# Mutating a nanobody against the ribonuclease P protein component

The target is the ribonuclease P protein component from unclassified Bacteroidota.

Target sequence: MDTDTKTPSGNKLPKLQRLHGKKAVSMLFSSGTSFFQYPFKIVTSSPTEPTKVPLRFMVSISKRNFKNATDRNRIKRQVREAWRTQKQPLDEVLIKQQKNLDVAFIFTSKNILPSSEINNKIKRVIERLKQDHEVHHTTSG

Starting nanobody, numbered sequentially along the chain: DVQLQASGGGSVQAGGSLRLSCVASQNINLEIMTGWYRQVPGSQRERVALIALGIITYAGSVEGRFTISRDNAKNSIYLQMNNLKPEDSAVYYCRALDFPDYWGQGTQVTVSS

Modelled complex:
Amino acid sequence: MDTDTKTPSGNKLPKLQRLHGKKAVSMLFSSGTSFFQYPFKIVTSSPTEPTKVPLRFMVSISKRNFKNATDRNRIKRQVREAWRTQKQPLDEVLIKQQKNLDVAFIFTSKNILPSSEINNKIKRVIERLKQDHEVHHTTSG
Amino acid sequence: DVQLQASGGGSVQAGGSLRLSCVASQNINLEIMTGWYRQVPGSQRERVALIALGIITYAGSVEGRFTISRDNAKNSIYLQMNNLKPEDSAVYYCRALDFPDYWGQGTQVTVSS
Repeated sequence: MDTDTKTPSGNKLPKLQRLHGKKAVSMLFSSGTSFFQYPFKIVTSSPTEPTKVPLRFMVSISKRNFKNATDRNRIKRQVREAWRTQKQPLDEVLIKQQKNLDVAFIFTSKNILPSSEINNKIKRVIERLKQDHEVHHTTSG
Repeated sequence: DVQLQASGGGSVQAGGSLRLSCVASQNINLEIMTGWYRQVPGSQRERVALIALGIITYAGSVEGRFTISRDNAKNSIYLQMNNLKPEDSAVYYCRALDFPDYWGQGTQVTVSS
């Protein structure tokens, strides 16, 4: 499975915001929760140990579905750019809650999709994650 | 309907070995995440070994003794367990994440001292 650990520096996602390393990936998949938002399966967890940034991200593309590394890198760039440009409101929610989140996007489509579709679907994921992590107040407060 | 069938459990004396197998009834994508978990009565199910996005990890208590592997062509996941200890006794469950998440029904491993 091709992962974020090989991301070229040109896509501008800082290294601290990239999820990598055996322990972090294992914890994410071992104890994380998942949901589906076509074309992505999303797995998330709140790491138990403090991280330097509120939100770490990875994207994975199946070598079974995409044998050409150029195609996999193209999809990774689409997803990273969509994430980078849209994640800030989620960062803000997590900072206010003093929480950290690890997120993996697993691309499940057998076809490369237009960037506009990727952008729209990642927007929906971000809104779902914001709702999951926002404090909801009842009126008695 | 995809089902995971776990097998290969049994009774063994401490220091012995067992090999667990888990076979999917249909082709599924094992590349995302496959793993083995175990549970003793009264405890939460715990991760034993995981292949997640090609990265292999183990619980500390089994590292160096257990080896997870998979054979995508045979739709199979394996756990080789060496130098077994009584604390390894549990029901072992295989897992594959392909959407939905699939779990085997479990296979009992009993290690006597």

Every structure and outcome here comes from a prediction, and none has been measured.

## 1. T57H/P100E

Should T57H/P100E be avoided? Yes, predicted binding drops sharply. In the starting nanobody, T57 in CDR2 rests against the target's K22 and S26 and hydrogen bonds to S26, while P100 in CDR3 makes no consistent contact. The mutant cannot be placed reliably on the target. Histidine may fit poorly beside S26, but either mutation could be responsible. The starting design remains the current lead.

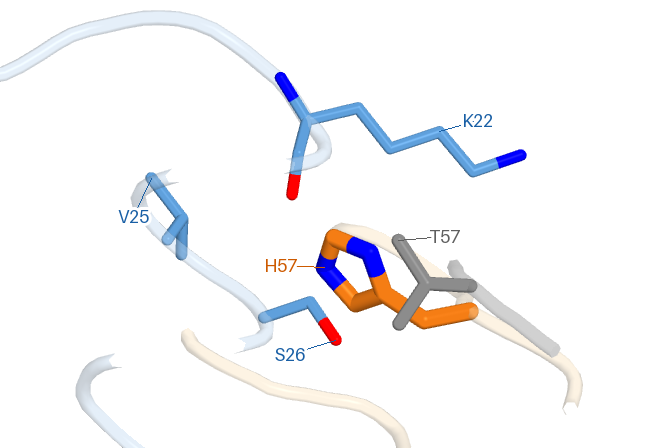
T57H beside target K22, V25 and S26, with the old side chain gray, the new one orange and the target's residues blue. In every panel, a dashed line is a polar contact in that particular model; the text counts only contacts that most of the models share.

## 2. R95V/P100I

Does R95V/P100I hurt binding to the target? Yes, it is predicted to suffer badly. The binder's R95, in CDR3, only grazes target F29 and S30, and P100 has no lasting partner, yet the mutant has no trustworthy bound structure. Such sparse contacts don't explain the loss, and the pair is dropped.

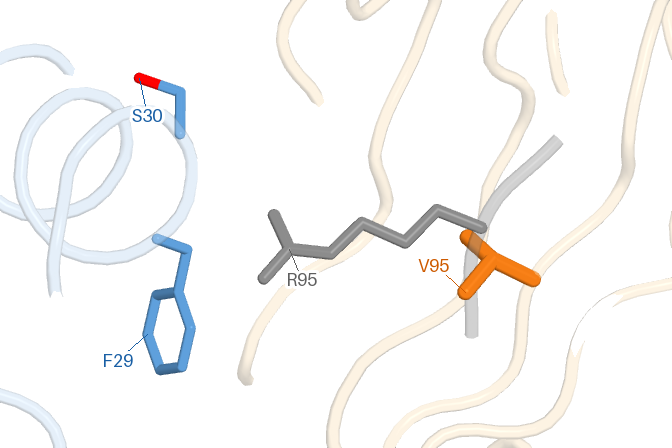
R95V near target F29 and S30.

## 3. T57D/L97M

How does binding shift, if at all, with T57D/L97M? It shifts upward in the prediction. Binder D57 keeps threonine's contacts, including the hydrogen bond to target S26, and its negative charge adds a salt bridge to K22. In CDR3, L97 touched only target F29, whereas the longer, flexible methionine also reaches K41 and V43 on a strand. Binder D101 gains a salt bridge to K41 too. Either mutation could be helping, and both enter the current lead.

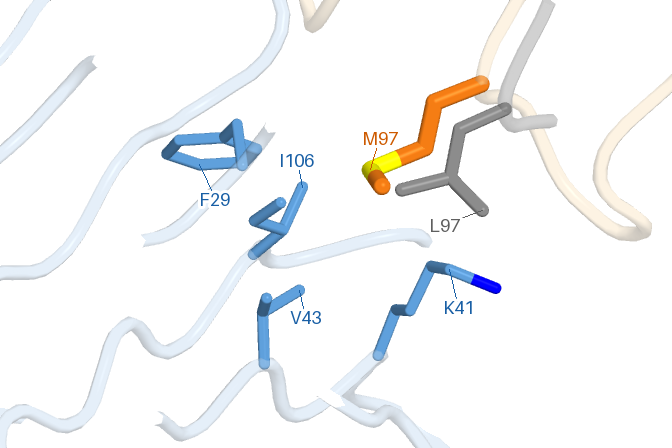
L97M among target F29, K41, V43 and I106.

## 4. D98Q/F99E

Is D98Q/F99E predicted to improve on the current lead? No, it is a long step backward. In the lead's CDR3, D98 brushes target K41 and R64, and F99 lies against target F36. The mutant gives up an aromatic ring and moves a negative charge along the loop, but its placement is too uncertain to show which matters. Neither mutation is kept.

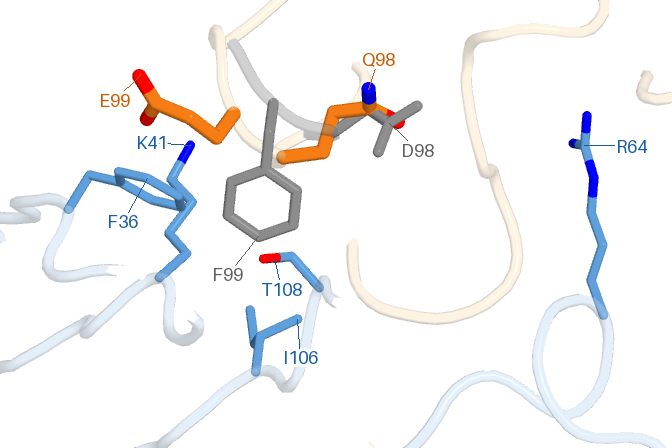
D98Q/F99E with target F36, K41, R64, I106 and T108.

## 5. D57I

Any binding benefit from D57I? None, it is a predicted liability. Isoleucine still touches target K22 and S26, but can form neither the salt bridge nor the hydrogen bond. Elsewhere, binder R47 gains a hydrogen bond to S26, while Y37 loses its bond to the target's S30 backbone, and L50 and L53 lose contact with S30 and S60, respectively. This lone mutation suggests that the target's helix prefers a polar partner here, and D57 stays.

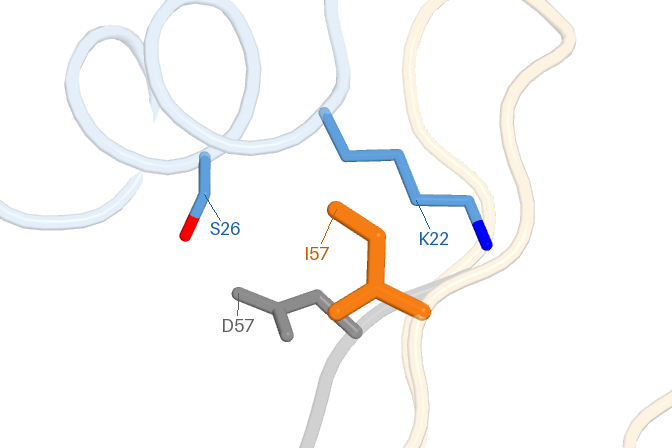
D57I beside target K22 and S26.

## 6. A52V/F99E

Should we steer clear of A52V/F99E? No, it boosts predicted binding. In CDR2, valine keeps alanine's contact with target F29 and adds S26, plausibly filling spare room against the helix. Binder E99 still meets target F36 and forms a salt bridge with K41. The gain comes although binder L53 loses contact with M58 and R95 loses a hydrogen bond to the F29 backbone. Both mutations join the current lead, so F99E, which fared poorly beside D98Q, is acceptable in other company.

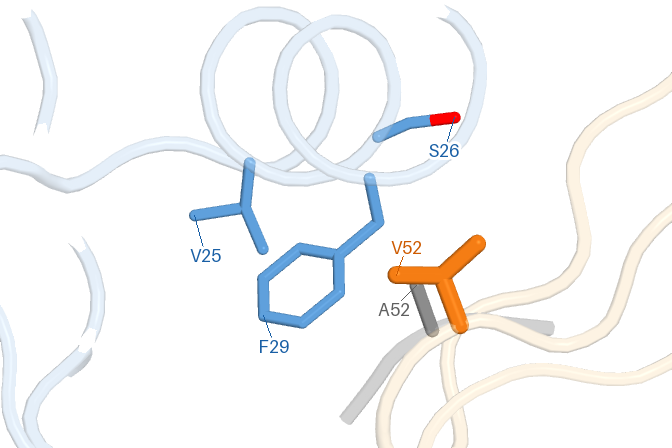
A52V beside target V25, S26 and F29.

## 7. M97W/E99A

Would M97W/E99A cost any binding? Yes, a great deal is expected to go. The lead's M97 sits against target F29, K41 and V43, and E99 touches F36 and pairs with K41. No dependable complex emerges for the mutant. Tryptophan may be too bulky for methionine's place, and alanine cannot make the salt bridge, but the effects can't be separated. The lead stands.

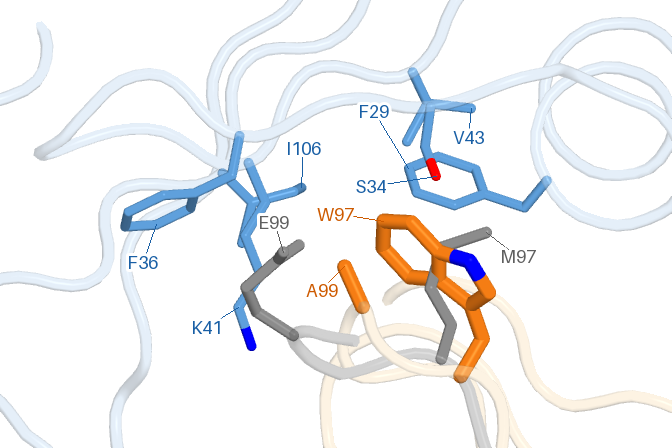
M97W/E99A with target F29, S34, F36, K41, V43 and I106.

## 8. N29Y/M33I

Which way, if any, does N29Y/M33I move binding? Steeply downward, as modelled. Both positions are in CDR1, where the binder's N29 skims target R64 and its M33 leans on target F29. Branched isoleucine might fit F29 less well than methionine does, though without a reliable structure for the mutant that is a guess. Both are left behind.

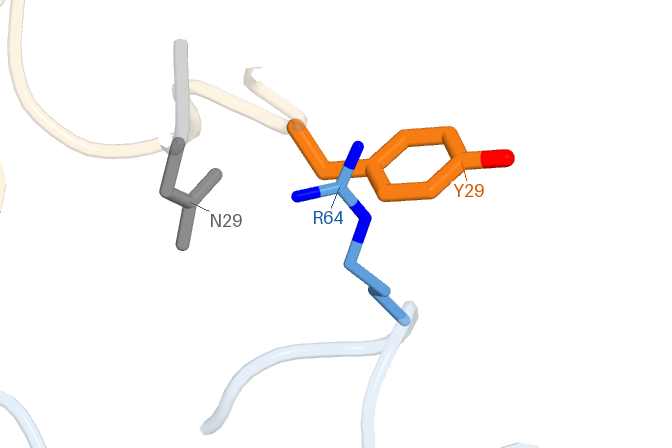
N29Y near target R64, laid onto the earlier design's pose.

## 9. E31W/D98Q

Does the prediction put E31W/D98Q ahead of the current lead? No, far behind. Binder E31, in CDR1, hydrogen bonds to target S62 and the R64 backbone, and also rests against R64. Tryptophan finds no stable contact in its place. At binder position 98, the backbone hydrogen bond to target K41 survives. That points toward E31W, although D98Q has now appeared in two poor mutants and cannot be cleared. The lead is unchanged.

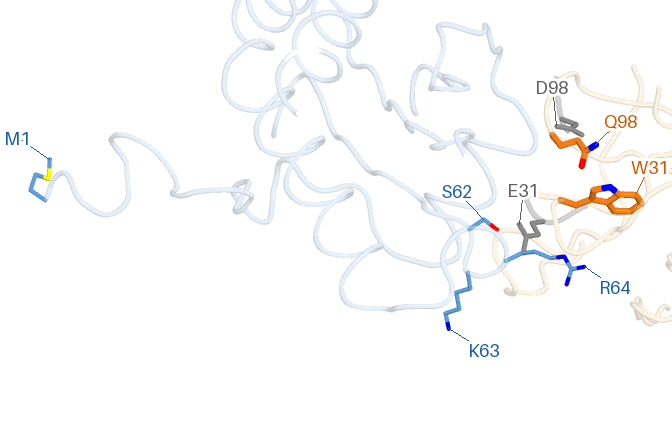
E31W/D98Q with target M1, S62, K63 and R64.

## 10. E31Y/V52W

Anything to gain from E31Y/V52W? Nothing, the computed penalty is heavy. The mutations replace the glutamate that bonds to target S62 and R64, and the valine that fits against S26 and F29. The mutant settles into no convincing position. Tryptophan may crowd the target's helix, and losing E31 may also count. Neither carries forward.

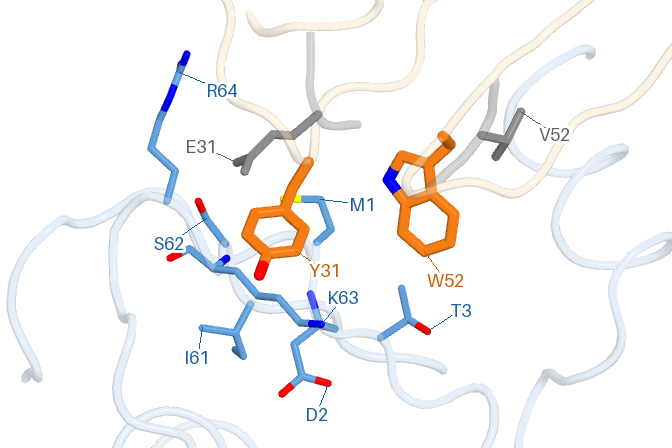
E31Y/V52W laid onto the earlier design's pose, with target M1 to T3 and I61 to R64.

## 11. E99R

Is E99R one to avoid? No, it strengthens predicted binding and becomes the current lead. Arginine keeps the contact with target F36, and the salt bridge to K41 gives way to a backbone hydrogen bond. A negative charge is evidently unnecessary at binder position 99. Arginine's long side chain may suit the F36 ring, but the contacts don't fully explain the gain.

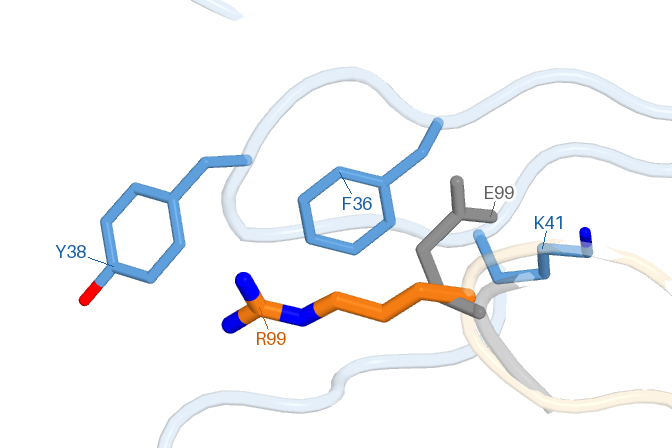
E99R beside target F36, Y38 and K41.

## 12. L53K/D57N

Does binding suffer with L53K/D57N? Yes, severely, according to the prediction. In CDR2, L53 lies against target F29, whereas lysine touches M58 and hydrogen bonds to S60. Binder D57 hydrogen bonds to target S26, which asparagine hardly reaches. New hydrogen bonds from binder Q26 and I28 to R64, through the backbone, and from N29 to S62 do not compensate. The lost contacts with F29 and S26 probably matter more, and the pair is discarded.

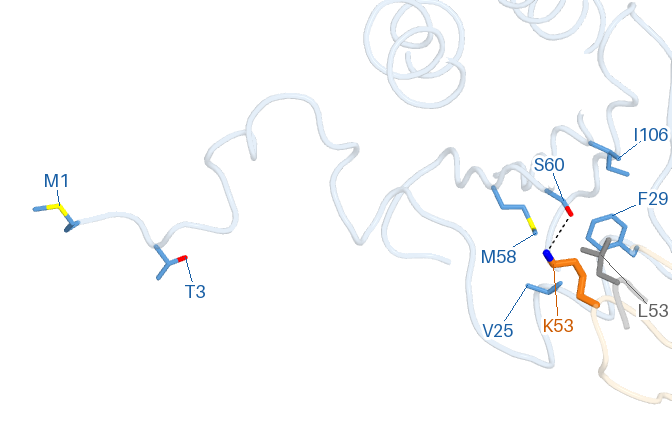
L53K among target M1, T3, V25, F29, M58, S60 and I106.

## 13. I55S/R99I

How, if at all, does binding respond to I55S/R99I? It is predicted to rise. In CDR2, the small serine nearly gives up isoleucine's contact with target K22, but neighboring I56 gains a backbone hydrogen bond to that lysine. Binder I99 lacks arginine's bond to K41, yet touches target T108 as well as F36, a surface that plausibly suits a branched hydrophobic side chain. The credit can't be divided, and both enter the current lead.

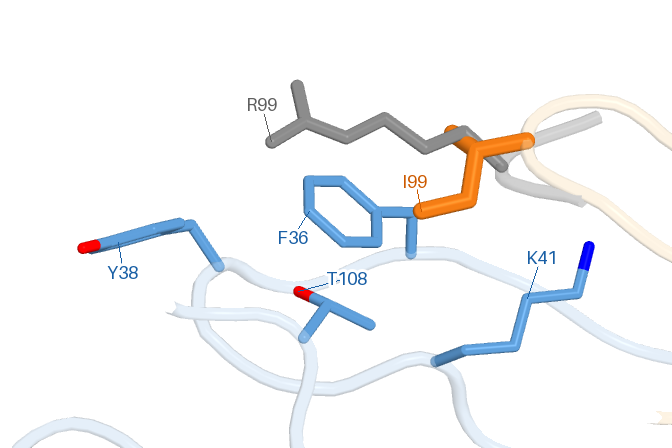
R99I with target F36, Y38, K41 and T108.

## 14. V52I/I99T

Is V52I/I99T expected to be an improvement? No, it is a step backward. At binder position 52, isoleucine meets the same target residues as valine, S26 and F29, so its extra bulk adds no partner. The smaller, more polar T99 holds on to target F36 but loses T108. Crowding at 52 or thinner packing at 99 could explain the result, and the lead stays as it is.

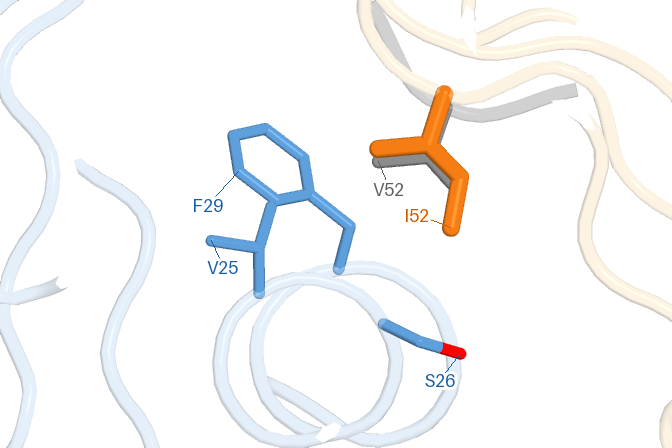
V52I beside target V25, S26 and F29.

## 15. L53I/I99N

Any benefit from L53I/I99N? None, it is a large predicted liability. Binder L53 touches target M1, T3 and F29, and isoleucine, which branches closer to the backbone, loses T3. Binder N99 keeps target F36 but, like threonine, loses T108. Both losses may contribute, though they look modest for so large a drop. Neither mutation is adopted.

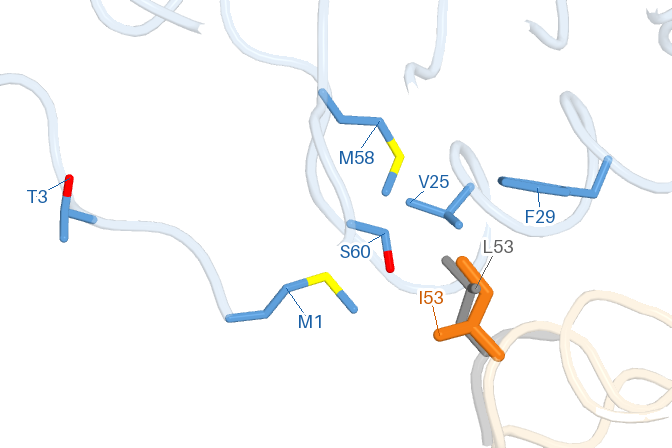
L53I among target M1, T3, V25, F29, M58 and S60.

## The final design and what the target wants

The best design is mutant 13, which carries A52V/I55S/T57D/L97M/F99I relative to the start. It is predicted to bind far better than the starting nanobody, and its interface is modelled with confidence.

Final sequence: DVQLQASGGGSVQAGGSLRLSCVASQNINLEIMTGWYRQVPGSQRERVALIVLGSIDYAGSVEGRFTISRDNAKNSIYLQMNNLKPEDSAVYYCRAMDIPDYWGQGTQVTVSS

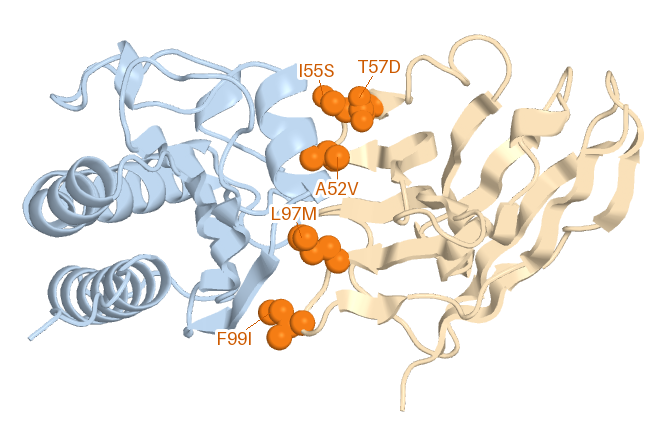
The final complex, with the target pale blue, the binder pale orange and the side chains that differ from the start as orange spheres.

The predictions favor a hydrophobic cluster around target F29, supplied by binder I32, M33, V52, L53 and M97. Compact valine at 52 also reaches S26, leucine at 53 reaches M1 and T3, and flexible methionine at 97 extends to K41 and V43. Binder position 99 accepts varied chemistry against target F36, with the best design using an isoleucine that also meets T108.

Around that cluster, the predictions favor polar contacts. Binder Y37 hydrogen bonds to the target's S30 backbone, I56 and D98 make backbone hydrogen bonds to K22 and K41, respectively, and D101 bonds to S34 and pairs with K41. Aspartate is preferred to isoleucine at 57, although in the final complex it only rests against S26. E31 is worth retaining too, though its final contact is with target M1.

The predictions argue against large aromatics at binder positions 31, 52 and 97, replacing M33 or L53, glutamine at 98, and small polar residues at 99. All of those were tried in paired mutations, so each is a caution rather than a rule.